Scientist: What surface does this minibinder cover on its target, a PIN domain-containing protein from Sulfolobaceae?

The target sequence is: MRILIDTSFILPALGIDVGEQVVNLIREFYNHEVYFIELSLLEAMWVIKRLIKQGIEVDFSAVRTGLKSINKTYHLLRIPTRAYINAVNDKRHSDLIDLILYYTAKAYNLKLLSLDNKLKEIDRERIIIQNLDE

The starting binder is: MTLQEQKEQALRDIADAGRIAHNSLQAFINKDGPSRGEGLDAFNRVMRDFGEFMGKYYQERRVPRAIAADAAANS

Computed backbone of the complex, before any changes:
Amino acid sequence: MRILIDTSFILPALGIDVGEQVVNLIREFYNHEVYFIELSLLEAMWVIKRLIKQGIEVDFSAVRTGLKSINKTYHLLRIPTRAYINAVNDKRHSDLIDLILYYTAKAYNLKLLSLDNKLKEIDRERIIIQNLDE
Amino acid sequence: MTLQEQKEQALRDIADAGRIAHNSLQAFINKDGPSRGEGLDAFNRVMRDFGEFMGKYYQERRVPRAIAADAAANS
Repeated sequence: MRILIDTSFILPALGIDVGEQVVNLIREFYNHEVYFIELSLLEAMWVIKRLIKQGIEVDFSAVRTGLKSINKTYHLLRIPTRAYINAVNDKRHSDLIDLILYYTAKAYNLKLLSLDNKLKEIDRERIIIQNLDE
Repeated sequence: MTLQEQKEQALRDIADAGRIAHNSLQAFINKDGPSRGEGLDAFNRVMRDFGEFMGKYYQERRVPRAIAADAAANS
């Protein structure tokens, strides 16, 4: 399957625990063509910034290693201009990165792997998947 | 400048901010200096540039529906 992943699936590579459901899905990635966008890397770093503000020590060398691993392991997609346009105009969902992911997946004829139930609720085109059992 | 031209310029400005964030992210990923202070400084540059991108993008999203309503009323 050709899938675009959201930030939740990047976080474990940076040493951030996101629960077993995400980890179990990542274990199946070797059977699939896995894509990502750079905004998801940037969003993952925002999570790290939040941890630093909470007083948690962060090893930036490990963060760099994790980011390099994502770049080597998965396929980077360029976000098309129409995805930005459609995301800014779609008021059904509040998270702009989620909407950019949604419209990027649509533009490349990919499935979007996302466990976000609010984003799934607006998906009328069966773009979002929440499992890899096929 | 028309409303459509203003929106297109705003989207180009957002794209430029995204390119700047891309550059700072690549500098952070590829930094080979061992200093913790240099690592934190590079990380903070990425966060500044990504914050600028997100700020411009959310601001564009808040463009009032009044602009669209004016266009519809004049059509």

Colleague: The binder's two helices lie across a mostly helical, largely hydrophobic surface, running from target F60 past M45 and W46 to Y84 and V88, with charged residues such as E38, R64 and K91 along it. Every structure and outcome here comes from a computational prediction, with nothing measured in a lab.

Scientist: How does the binder fare with Q26Y/F28Y/M47L?

Colleague: It is a far poorer predicted binder, so the start remains our incumbent, the best so far. There, binder Q26 hydrogen-bonds to target E38, binder F28 nestles among target M45, F60, V63, R64 and L67, and binder M47 meets target M45, W46 and K49. The variant has no reliable pose, and no single swap can be blamed.

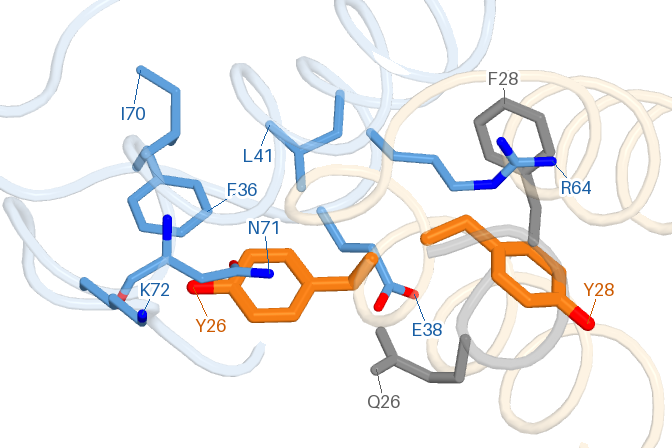
F28Y and Q26Y are laid onto the earlier pose near target E38, L41 and R64, with old side chains gray, new ones orange and target residues blue. The close-ups each come from a single predicted structure, whose polar contacts are dashed; the text goes by what most predictions agree on, which may be fewer bonds.

Scientist: What about I29L, in the first helix?

Colleague: The predicted effect is neutral, and the incumbent stays. Leucine keeps isoleucine's packing against target L67 and K68 and adds a backbone hydrogen bond to K68. However, binder L25 loses target M45 and binder F28 loses target L67, so gains and losses may cancel.

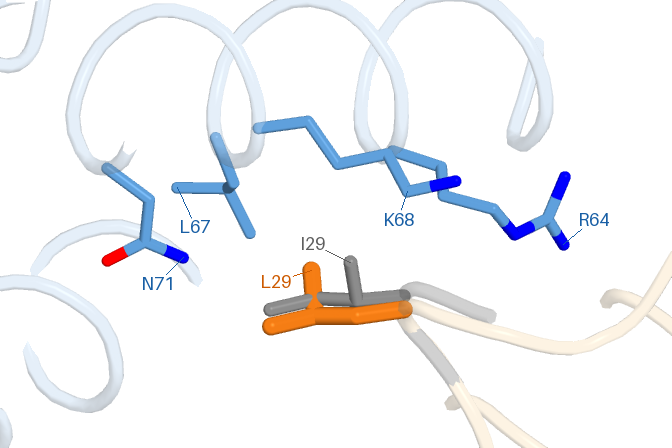
I29L is shown beside target L67 and K68.

Scientist: And G39S, in the second helix?

Colleague: That swap is expected to enhance affinity greatly, and it is carried forward. Glycine only grazes target F60 and R64, whereas serine rests against F60 and hydrogen-bonds to R64. Binder R36 also gains contacts with target F60 and the V58 backbone, although binder L11 loses target I85. A small polar side chain seems to fill a gap while giving the arginine a partner.

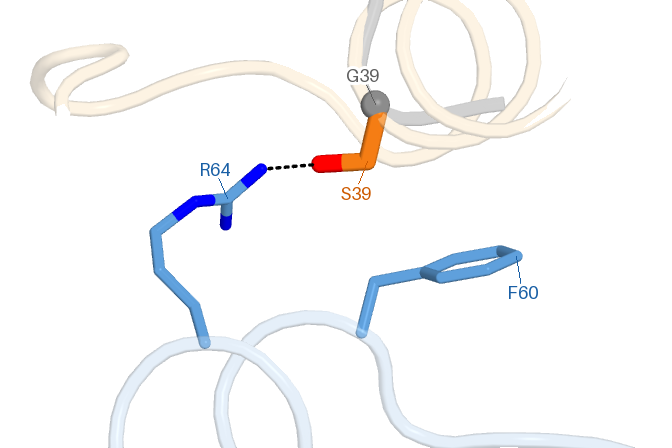
G39S is shown with target F60 and R64.

Scientist: What does A21G/L25F/M47L do on that background?

Colleague: The calculation strongly disfavors it. In the incumbent, binder A21 brushes target L42, and binder L25 sits among target E38, L41, L42 and M45. Glycine may loosen the helix, phenylalanine may crowd its site, and leucine may fit against target W46 less well than methionine, but there is no dependable pose to check.

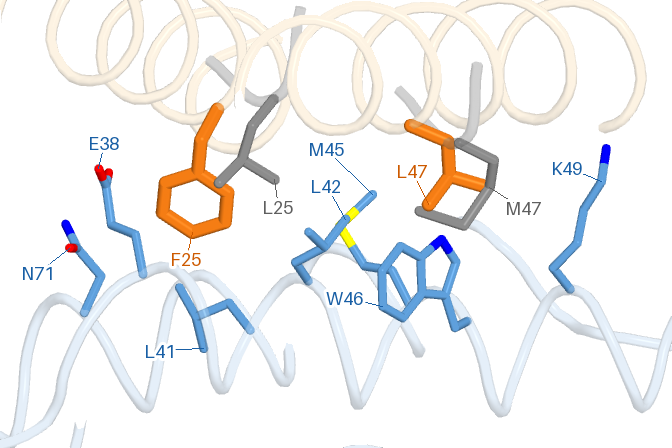
L25F and M47L appear with target L41, L42, M45 and W46.

Scientist: What happens with F28K alone?

Colleague: The predicted effect is strongly negative. The variant cannot be placed with confidence, plausibly because a charged, flexible chain replaces the ring in the hydrophobic pocket around target M45, F60 and V63.

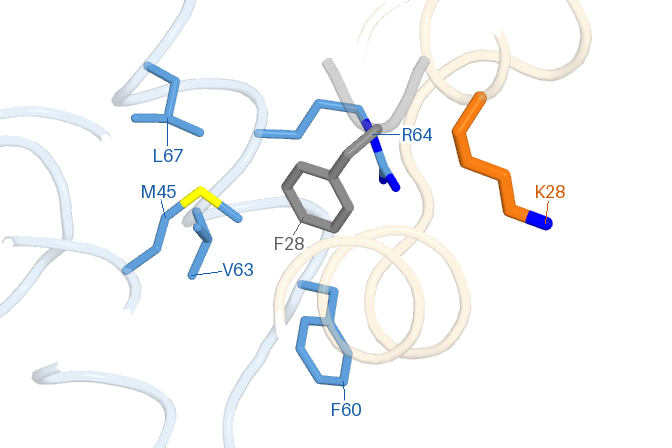
F28K is laid onto the earlier pose among target M45, F60, V63, R64 and L67.

Scientist: And F28V?

Colleague: This too is a far poorer predicted binder, with no trustworthy pose. Valine is hydrophobic but short, which suggests that the pocket also needs phenylalanine's reach and shape.

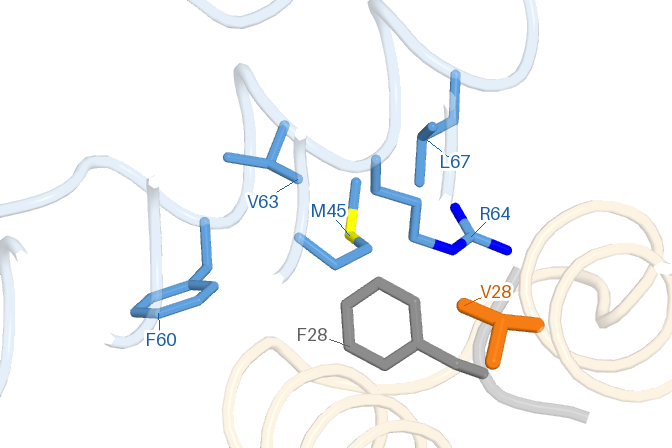
F28V is shown with target M45, F60, V63, R64 and L67.

Scientist: How about F43Y/R61K?

Colleague: The pair is expected to reduce affinity sharply. Binder F43 normally lies among target M45, I48, K49, I52 and F60, while binder R61 hydrogen-bonds to the target backbone at D90 and H93. A buried hydroxyl could be costly, or lysine could miss those bonds, but the variant's pose is too uncertain to tell.

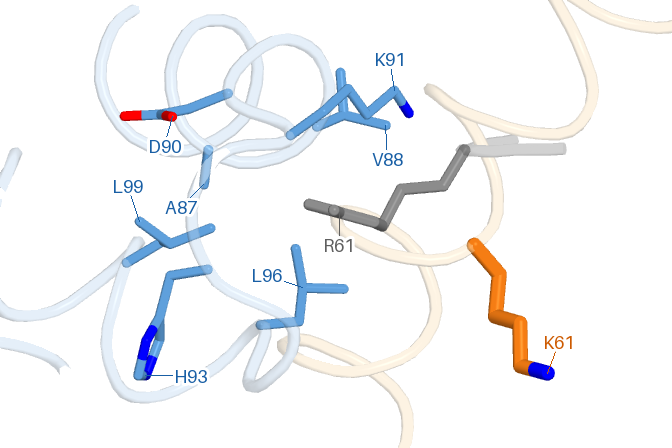
R61K is laid onto the earlier pose near target D90, K91 and H93.

Scientist: What comes of F28I/R36M?

Colleague: It is heavily disfavored by the calculation, and no convincing pose emerges. It removes the ring at binder position 28, along with the arginine that bonds to the backbone of target V58. The single swaps at 28 make F28I the likelier cause, though it is not isolated here.

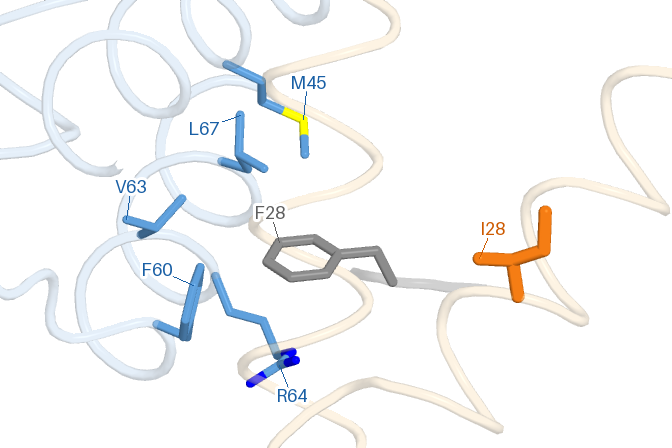
F28I is laid onto the earlier pose beside target M45, F60 and L67.

Scientist: And L25F/I29T?

Colleague: Predicted affinity falls steeply. The binder adopts a different pose, where its F25 keeps target L41 but trades E38, L42 and M45 for F36, L67, N71 and L76. Binder T29 gives up target L67 and hydrogen-bonds to N71. Perhaps the ring cannot fit leucine's site, though either swap could drive the shift.

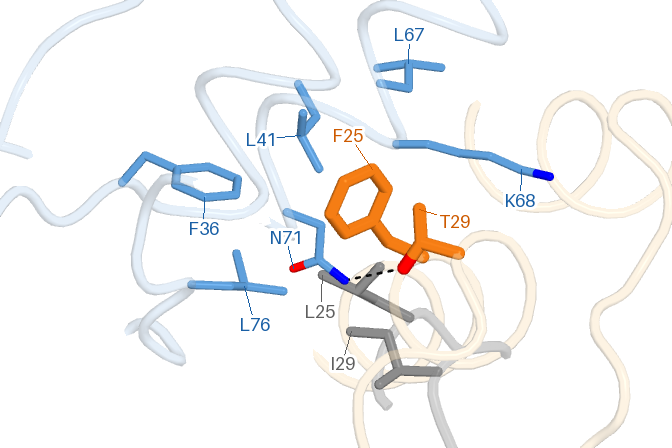
L25F and I29T appear near target F36, L67 and N71, with the old binder laid onto the new pose.

Scientist: What about Q26M/L40F/F43G?

Colleague: That is a much poorer predicted binder. In the incumbent, binder Q26 hardly reaches target E38, and binder L40 leans on target F60. Removing the binder's F43 ring probably leaves a cavity, but with combined swaps and no reliable pose, that remains an inference.

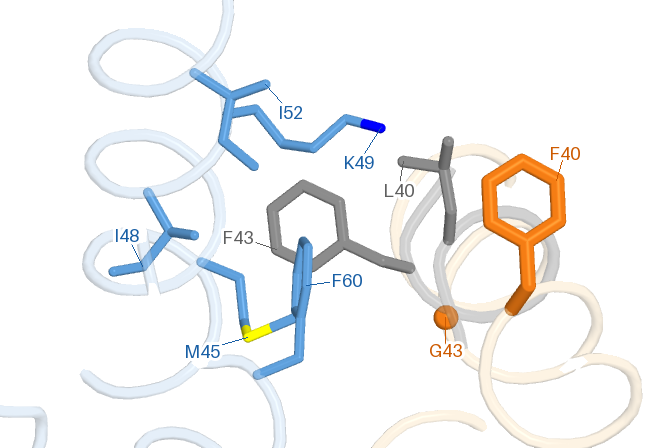
F43G and L40F are shown with target M45, I48, I52 and F60.

Scientist: How does Y57L/E60L compare?

Colleague: It is favored by the calculation and becomes the incumbent. Binder L57 still packs against target Y84 and I100 but lacks tyrosine's hydrogen bond to the Y84 backbone. Binder L60 covers target Y84 as well as V88, which glutamate already touched. Binder L11 and I14 gain packing nearby, while binder R61 loses some hydrogen bonding. Together, the swaps suggest that this patch rewards hydrophobic coverage.

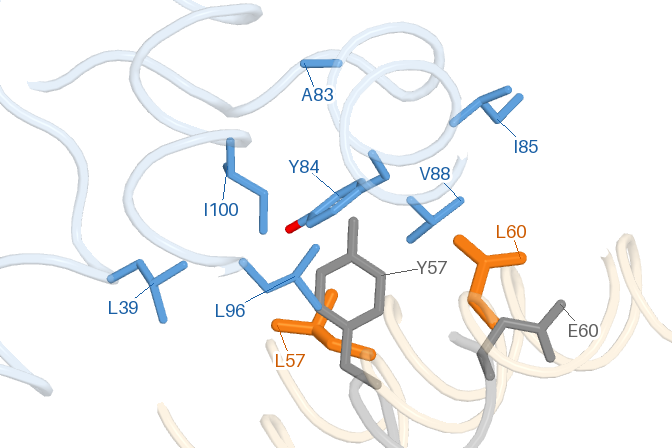
Y57L and E60L are shown with target Y84, V88 and I100.

Scientist: What does K31L do, in the binder's loop?

Colleague: Predicted affinity is essentially unchanged, so the swap is not kept. Both side chains only skim target R64. Binder F28 loses its backbone hydrogen bond to that arginine, apparently at little cost.

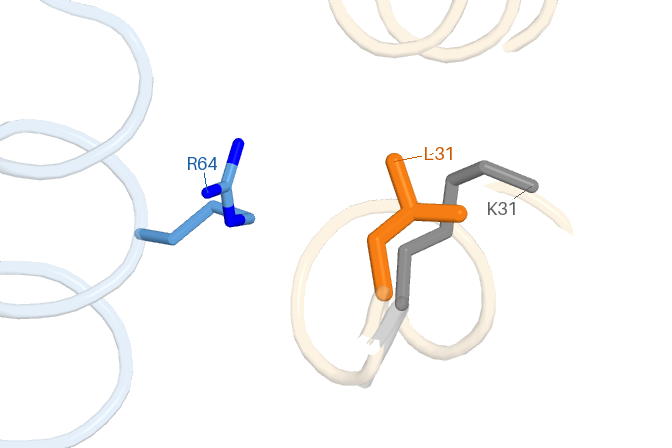
K31L is shown beside target R64.

Scientist: And F28P/L40H/Y58V?

Colleague: The predicted effect is large and negative, with the pose left unresolved. Proline removes the binder's F28 ring and may distort the first helix, histidine brings polarity beside target F60, and valine shortens a side chain resting on target L96. Their shares cannot be separated.

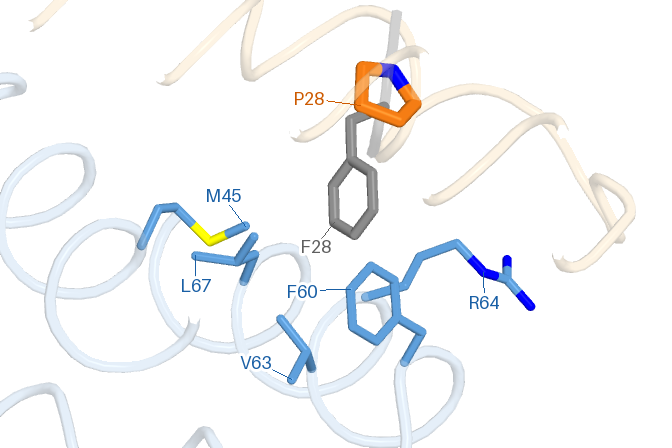
F28P appears among target M45, F60, V63 and L67.

Scientist: What about R36P/Y58K?

Colleague: The calculation is indifferent, and the incumbent stands. Proline gives up arginine's salt bridge to target E57, its hydrogen bond to the V58 backbone and its packing against F60, while lysine scarcely reaches target L96. The contacts do not explain why these losses are tolerated.

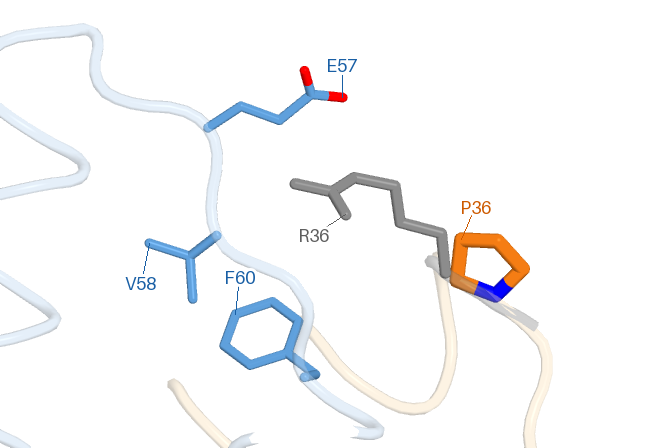
R36P is shown with target E57, V58 and F60.

Scientist: How does G18Y/K31L fare?

Colleague: It is neither a better nor a poorer predicted binder, and is not carried forward. Where glycine makes no steady contact, tyrosine packs against and hydrogen-bonds to target E38, while binder L31 again only skims target R64. Since K31L alone is neutral, the tyrosine's new contact seems to add little.

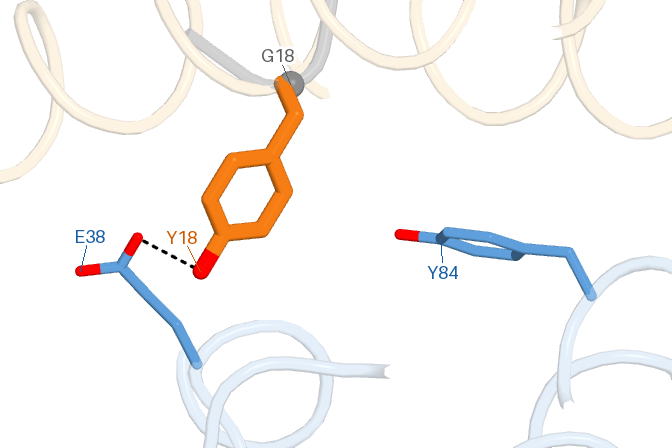
G18Y is shown with target E38 and Y84.

Scientist: And K31M/P64L/R65D?

Colleague: These swaps are expected to enhance affinity, and all are kept. Binder P64 merely brushes target N89, whereas leucine lies against target I85 and V88 and may suit the helix better. Binder R65 puts a positive charge near target K91, where aspartate forms a salt bridge. Binder M31 stays marginal at target R64, so the other swaps look more influential, though neither is isolated.

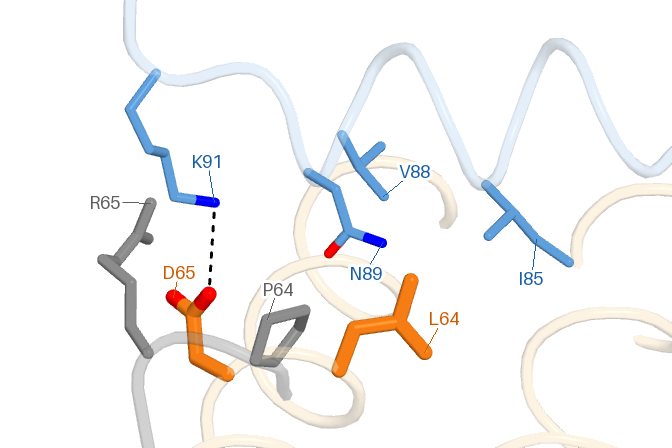
P64L and R65D are shown with target I85, V88, N89 and K91.

Scientist: Which design is best overall?

Colleague: The one carrying K31M/G39S/Y57L/E60L/P64L/R65D, a far better predicted binder than the start, with a confidently modelled interface.

Its sequence is: MTLQEQKEQALRDIADAGRIAHNSLQAFINMDGPSRGESLDAFNRVMRDFGEFMGKLYQLRRVLDAIAADAAANS

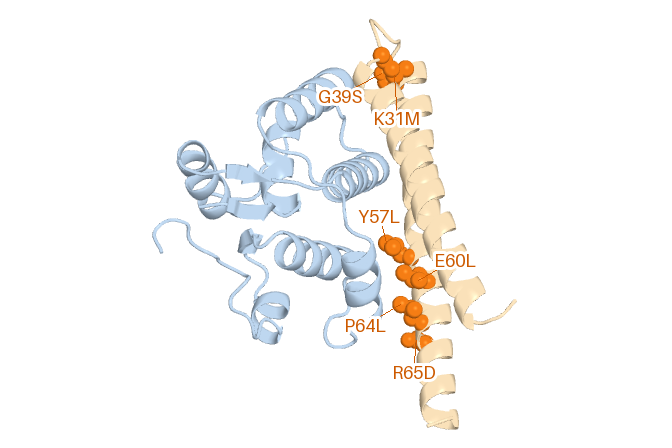
The whole final complex shows the target in pale blue and the binder in pale orange, with side chains that differ from the start as orange spheres.

Scientist: So what does this target want from a binder?

Colleague: The predictions favor a hydrophobic core, with binder F28 and F43 around target M45 and F60, flanked by binder L25, M47 and F50. The evidence is most direct for F28; the others change only in combination or, for F50, not at all. They also favor a small hydrogen-bonding serine at binder 39 facing target R64 and, as grouped swaps, leucines at binder 57, 60 and 64 over target Y84, I85 and V88, with aspartate at binder 65 opposite target K91. Binder positions 18, 31, 36 and 58 look more forgiving. What the predictions argue against is replacing binder F28 and, less certainly, enlarging binder L25 or altering binder F43.